# Antibody mutations at an acylphosphatase interface

Target, acylphosphatase: MSTAGPLKSVDYEVFGRVQGVCFRMYTEGEAKKIGVVGWVKNTSQGTVTGQVQGPEEKVESMKSWLSKIGSPSSRIDRTNFSNEKTISKLEYSNFSIRY

Starting antibody Fv, with heavy (HC) and light (LC) chains each numbered sequentially: VH: QVQLVQSGAEVKKPGASVKVSCKASGYTFTEDAINWMRQAPGQGLEWMGWIVAANRLTTYADKFQGRVTFTLDTSISTAYMELSRLRSDDTAVYYCAREDLMTQYDYIDYWGQGTLVTVSS VL: DVVMTQSPLSLPVTLGQPASISCRSSQSLSKGYLRSPLHWYLQKPGQSPQLLIYLASIRFSGVPDRFSGSGSGTDFTLKISRVEAEDVGVYYCMQEFQDPRTFGQGTKLEIK

All structures and binding outcomes here are computational predictions, and none has been measured.

1. HC L57 in CDR-H2 rests against target G16 and R17, and LC Y33 in CDR-L1 against target G29 and K33. Is HC L57→D/LC Y33→S expected to keep, gain or lose binding? Result: likely to keep it, and the start remains the running best. The aspartate forms a salt bridge with target R75 while the serine makes no lasting contact, so a gain may offset a loss.

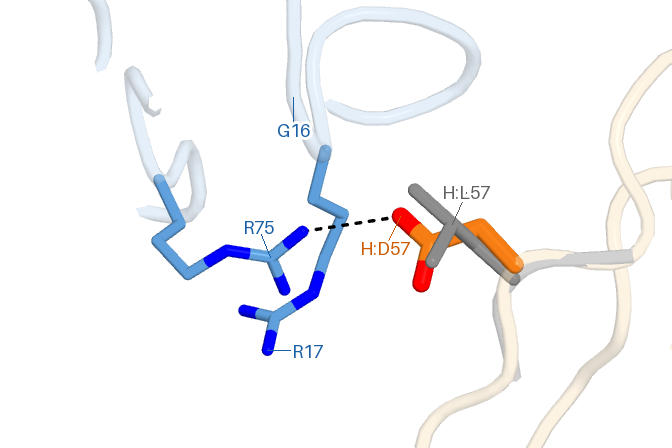
HC L57→D, old side chain gray and new orange, with target G16, R17 and R75 in blue. Throughout, dashed lines are the polar contacts of just the one model drawn; the text follows the consensus of the predictions, so the two can differ.

2. HC L101 in CDR-H3 touches target Q19, and its backbone hydrogen-bonds to target N42. Should we expect HC L101→T to boost binding? Result: no, expect a decline. The backbone bond survives, but the Q19 contact goes, probably because threonine is too short to reach.

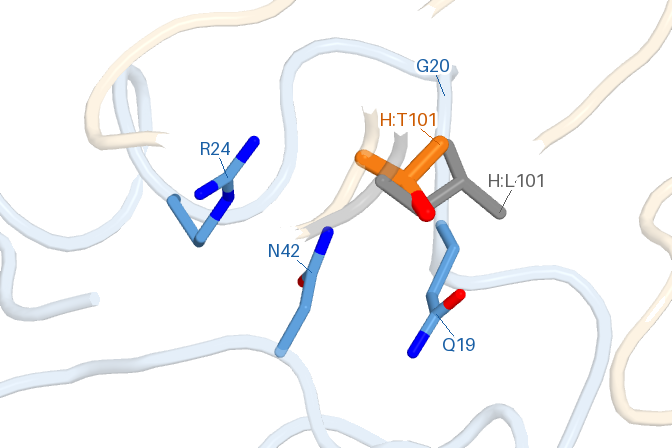
HC L101→T with target Q19, G20, R24 and N42.

3. HC V52 in CDR-H2 only grazes target Q19. Does HC V52→N damage binding? Result: it doesn't; predicted binding improves, and this becomes the running best. Asparagine hydrogen-bonds to Q19, and nearby HC N55 gains a bond to the target G46 backbone. An amide seems to suit this polar loop better than valine's methyl groups.

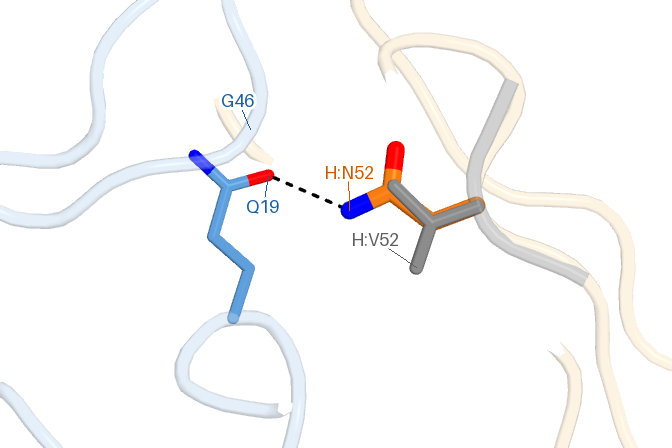
HC V52→N with target Q19 and G46.

4. HC Q104 in CDR-H3 lies against target I97 and Y99, its backbone bonded to target R24. What is HC Q104→E likely to do to binding? Result: likely little, so glutamine stays. The similarly shaped glutamate keeps those contacts, which apparently do not need the side-chain amide.

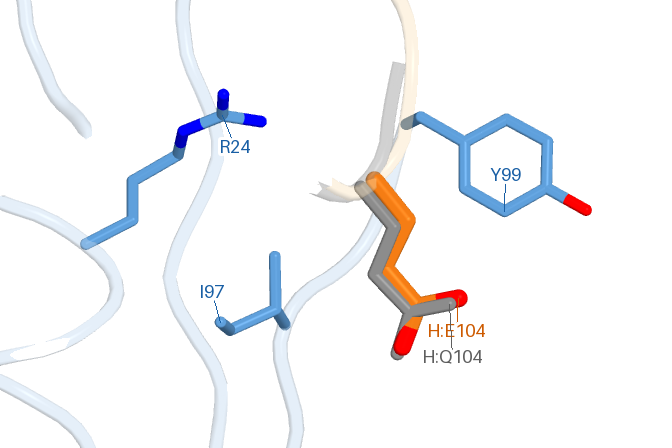
HC Q104→E with target R24, I97 and Y99.

5. HC N55 in CDR-H2 hydrogen-bonds to the target G46 backbone. How does HC N55→L affect binding strength? Result: predicted strength decreases. Leucine touches G46 without bonding, and both HC W50 and HC N52 lose hold of target Q19, suggesting that the disturbance spreads along the loop.

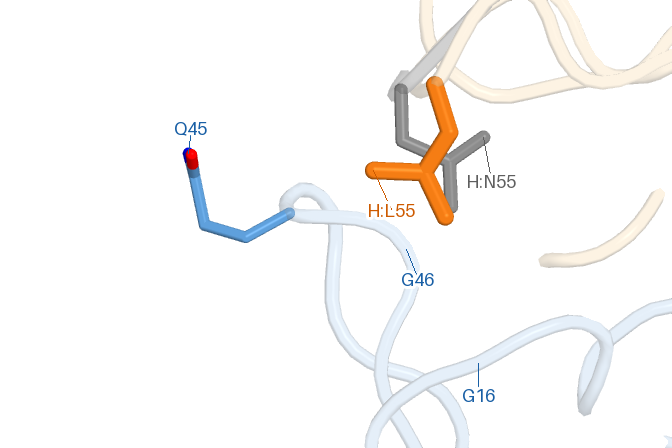
HC N55→L with target G16, Q45 and G46.

6. In CDR-H3, HC D100 has no lasting target contact, while HC M102 covers target N42, T43 and S44. Should HC D100→N/M102→L keep, gain or lose binding? Result: likely to keep it; neither mutation is carried forward. Asparagine also stays out of contact, and leucine covers the same patch, plausibly as an equivalent hydrophobic side chain.

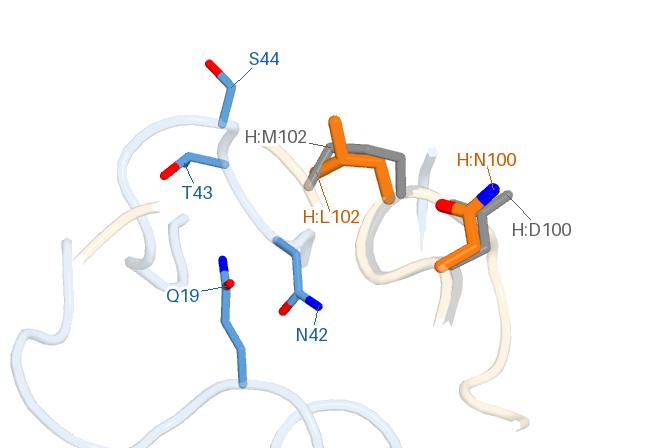
HC D100→N/M102→L with target Q19, N42, T43 and S44.

7. LC D99 in CDR-L3 hydrogen-bonds through its backbone to target S73. Can we expect a boost from LC D99→L? Result: yes, a boost is likely, and the mutation joins the running best. Leucine keeps the bond and nestles against target R17 and S73, although HC N55 loses its bond to target G46. Added nonpolar contact probably explains the gain.

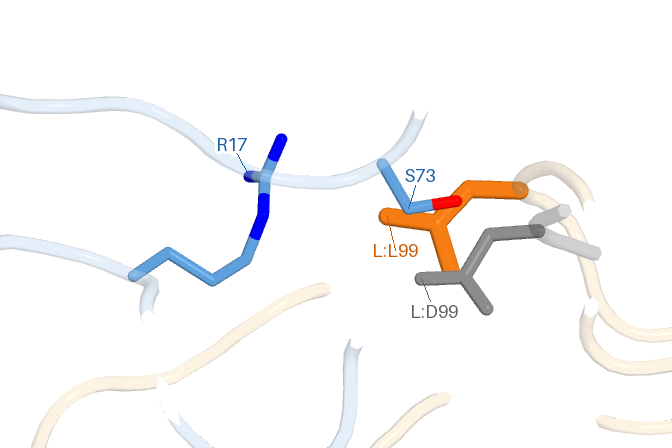
LC D99→L with target R17 and S73.

8. HC E99 in CDR-H3 brushes target G20, and LC L99 meets target R17 and S73. Does HC E99→Y/LC L99→D harm binding? Result: it does; predicted binding suffers. Tyrosine settles against G20, but aspartate retains only the backbone bond to S73. Undoing step 7 is a likely cause, though the tyrosine's effect is not isolated.

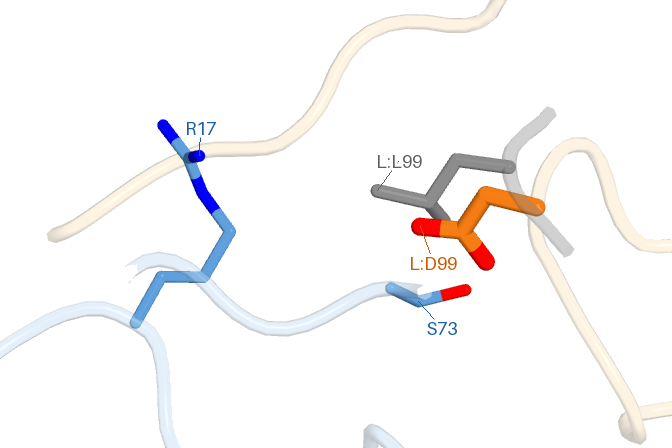
LC L99→D with target R17 and S73.

9. HC D106 in CDR-H3 forms a salt bridge with target R24, bonds to the target C22 backbone and touches target G20; LC L99 still meets target R17 and S73. What is HC D106→Y/LC L99→Q likely to do? Result: likely diminish binding greatly. Tyrosine merely skims target M25, and glutamine holds S73 but not R17. Losing the charge pair and the leucine contact may both contribute.

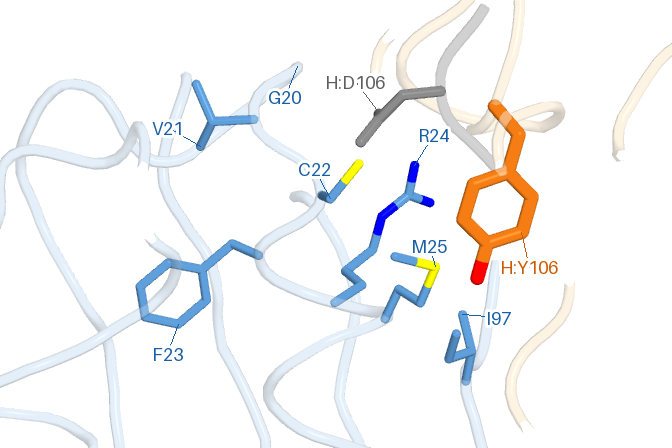
HC D106→Y with target residues including G20, C22, R24 and M25.

10. With HC D106 again engaging target G20, C22 and R24, what is the impact of HC D106→G alone? Result: predicted binding strength decreases. Glycine keeps only a faint contact with R24, which suggests that the carboxylate matters, though extra loop flexibility could also hurt.

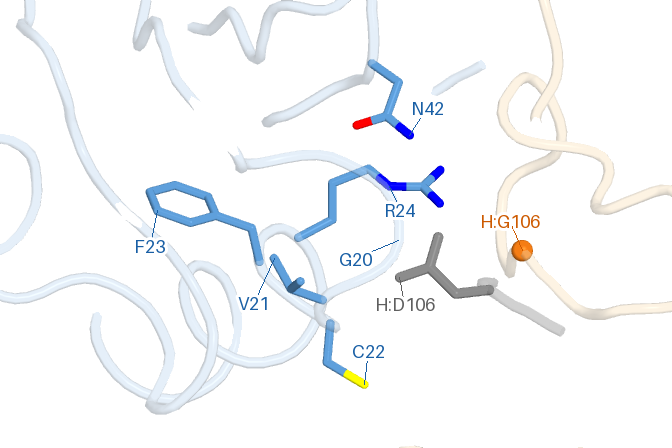
HC D106→G with target residues including G20, C22 and R24.

11. LC R35 in CDR-L1 scarcely reaches M25 on the target helix. Would LC R35→Y keep, gain or lose binding? Result: likely to keep it, so arginine stays. The ring lies against M25, but neighbouring LC L34 loses target M25, Y26 and G29, perhaps an even trade.

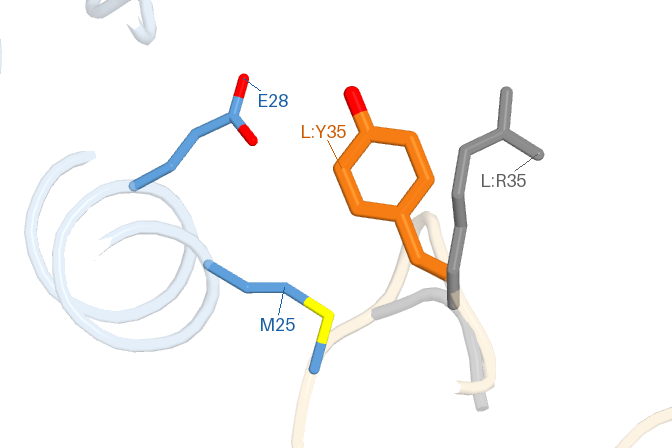
LC R35→Y with target M25 and E28.

12. HC A54 in CDR-H2 sits against target Q45. Should HC A54→L boost binding? Result: no, expect a decline. Leucine meets target S44 and G46 instead, and HC E31 loses its contact with S44. The larger side chain may crowd this target loop.

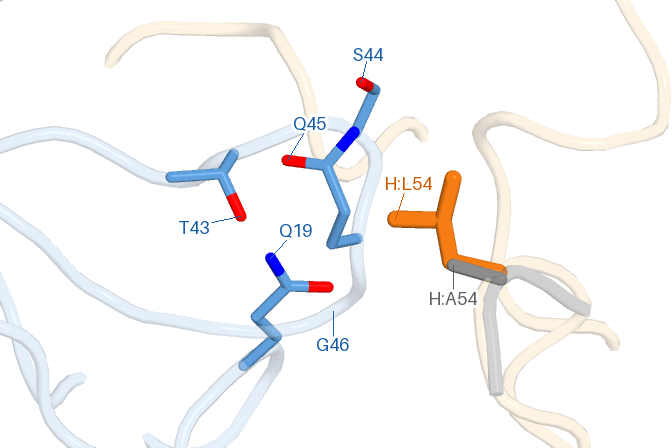
HC A54→L with target residues including S44, Q45 and G46.

13. HC N52 hydrogen-bonds to target Q19, while LC E96 in CDR-L3 grazes target C22 and S73. Does HC N52→D/LC E96→R damage binding? Result: it does; predicted binding suffers badly. Arginine bonds to the target G20 backbone, but the Q19 bond disappears, as does the one between HC D106 and target C22. Aspartate's lack of a side-chain hydrogen-bond donor and arginine's bulk are both plausible causes.

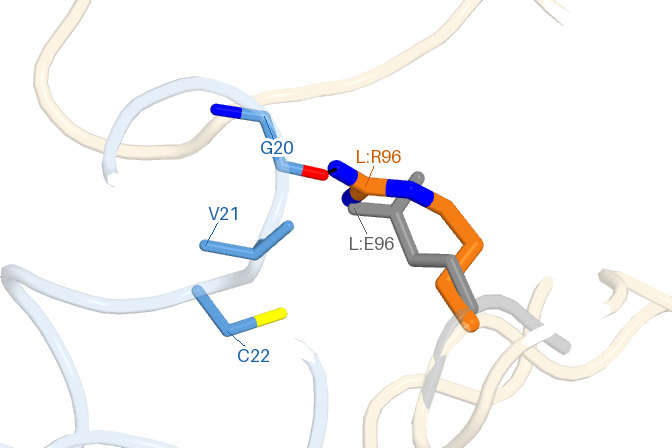
LC E96→R with target G20, V21 and C22.

14. HC N52 bonds to target Q19, whereas HC I108 in CDR-H3 has no persistent target contact. What might HC N52→Q/I108→P do to binding? Result: likely diminish it. Glutamine bonds to the Q19 backbone, proline stays out of contact, and HC Q104 loses its backbone bond to target R24. Proline may reshape CDR-H3, or the longer amide may fit less well.

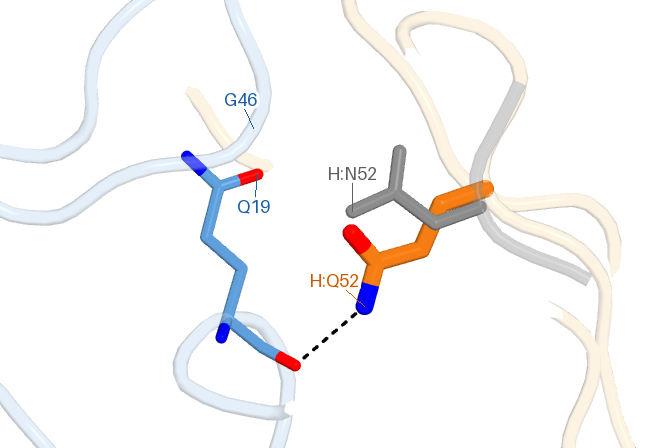
HC N52→Q with target Q19 and G46.

15. In the running best, HC W50 in CDR-H2 leans on target R17, and LC Y33 on target K32. How does HC W50→Y/LC Y33→L affect binding strength? Result: predicted strength increases, and both mutations are carried forward. The new tyrosine bonds to the target Q19 backbone and touches target G20, while leucine meets target M25 and Y26. HC Q104 gains a bond to the target I97 backbone, though HC D106 lets go of target G20 and C22. The hydroxyl at the loop, the nonpolar fit at the helix, or both could be responsible.

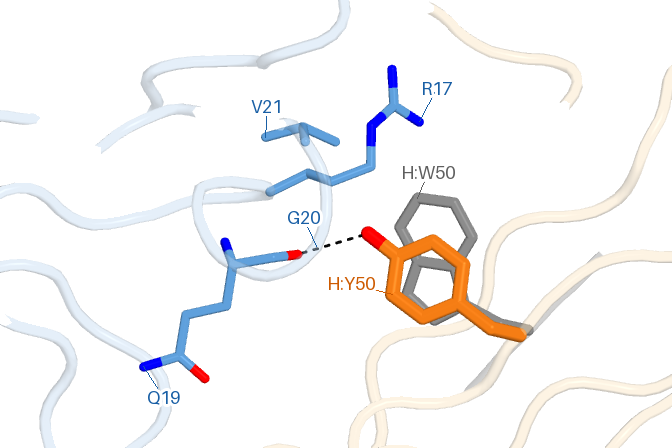
HC W50→Y with target R17, Q19, G20 and V21.

16. HC Y105 in CDR-H3 contacts target M25 and I97, and LC F97 in CDR-L3 contacts target Y26. Should we expect HC Y105→N/LC F97→R to boost binding? Result: no, expect little change, and the running best stands. Asparagine keeps only M25, while arginine stays against Y26 and adds a hydrogen bond, possibly balancing the lost contact.

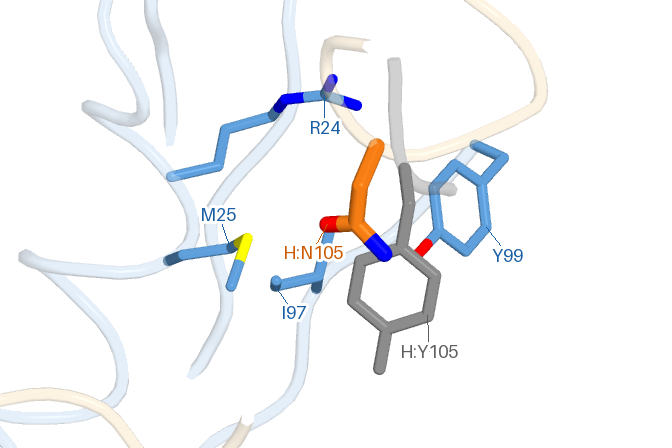
HC Y105→N with target R24, M25, I97 and Y99.

The best design overall comes from step 15 and carries HC W50→Y/V52→N and LC Y33→L/D99→L. It is predicted to bind far better than the start, with a confidently modelled interface.

Its sequence: VH: QVQLVQSGAEVKKPGASVKVSCKASGYTFTEDAINWMRQAPGQGLEWMGYINAANRLTTYADKFQGRVTFTLDTSISTAYMELSRLRSDDTAVYYCAREDLMTQYDYIDYWGQGTLVTVSS VL: DVVMTQSPLSLPVTLGQPASISCRSSQSLSKGLLRSPLHWYLQKPGQSPQLLIYLASIRFSGVPDRFSGSGSGTDFTLKISRVEAEDVGVYYCMQEFQLPRTFGQGTKLEIK

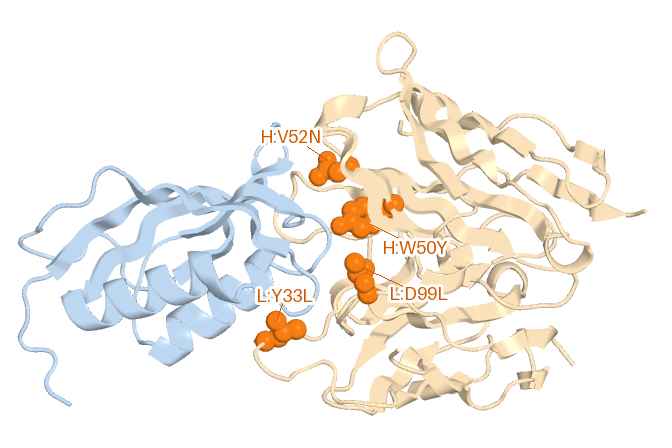
The final complex, target pale blue and binder pale orange, with side chains that differ from the start as orange spheres.

Against this target, the predictions favor hydrogen-bonding partners for the target's Q19 loop: asparagine at HC 52 and, tested only together with leucine at LC 33, tyrosine at HC 50. They favor aspartate at HC 106 opposite target R24, leucine at HC 101 against target Q19, and leucine at LC 99, which ends up beside target V21 and S73. Near target Q45 and G46, they prefer a small residue at HC 54 and asparagine at HC 55.

Similar side chains appear interchangeable at HC 102 and HC 104. The changes predicted to be worth avoiding are removing the HC 106 carboxylate, shortening HC 101 to threonine, and placing leucine at HC 54 or HC 55. Aspartate or glutamine at HC 52, arginine at LC 96 and proline at HC 108 also deserve caution, though each is seen only in a pair.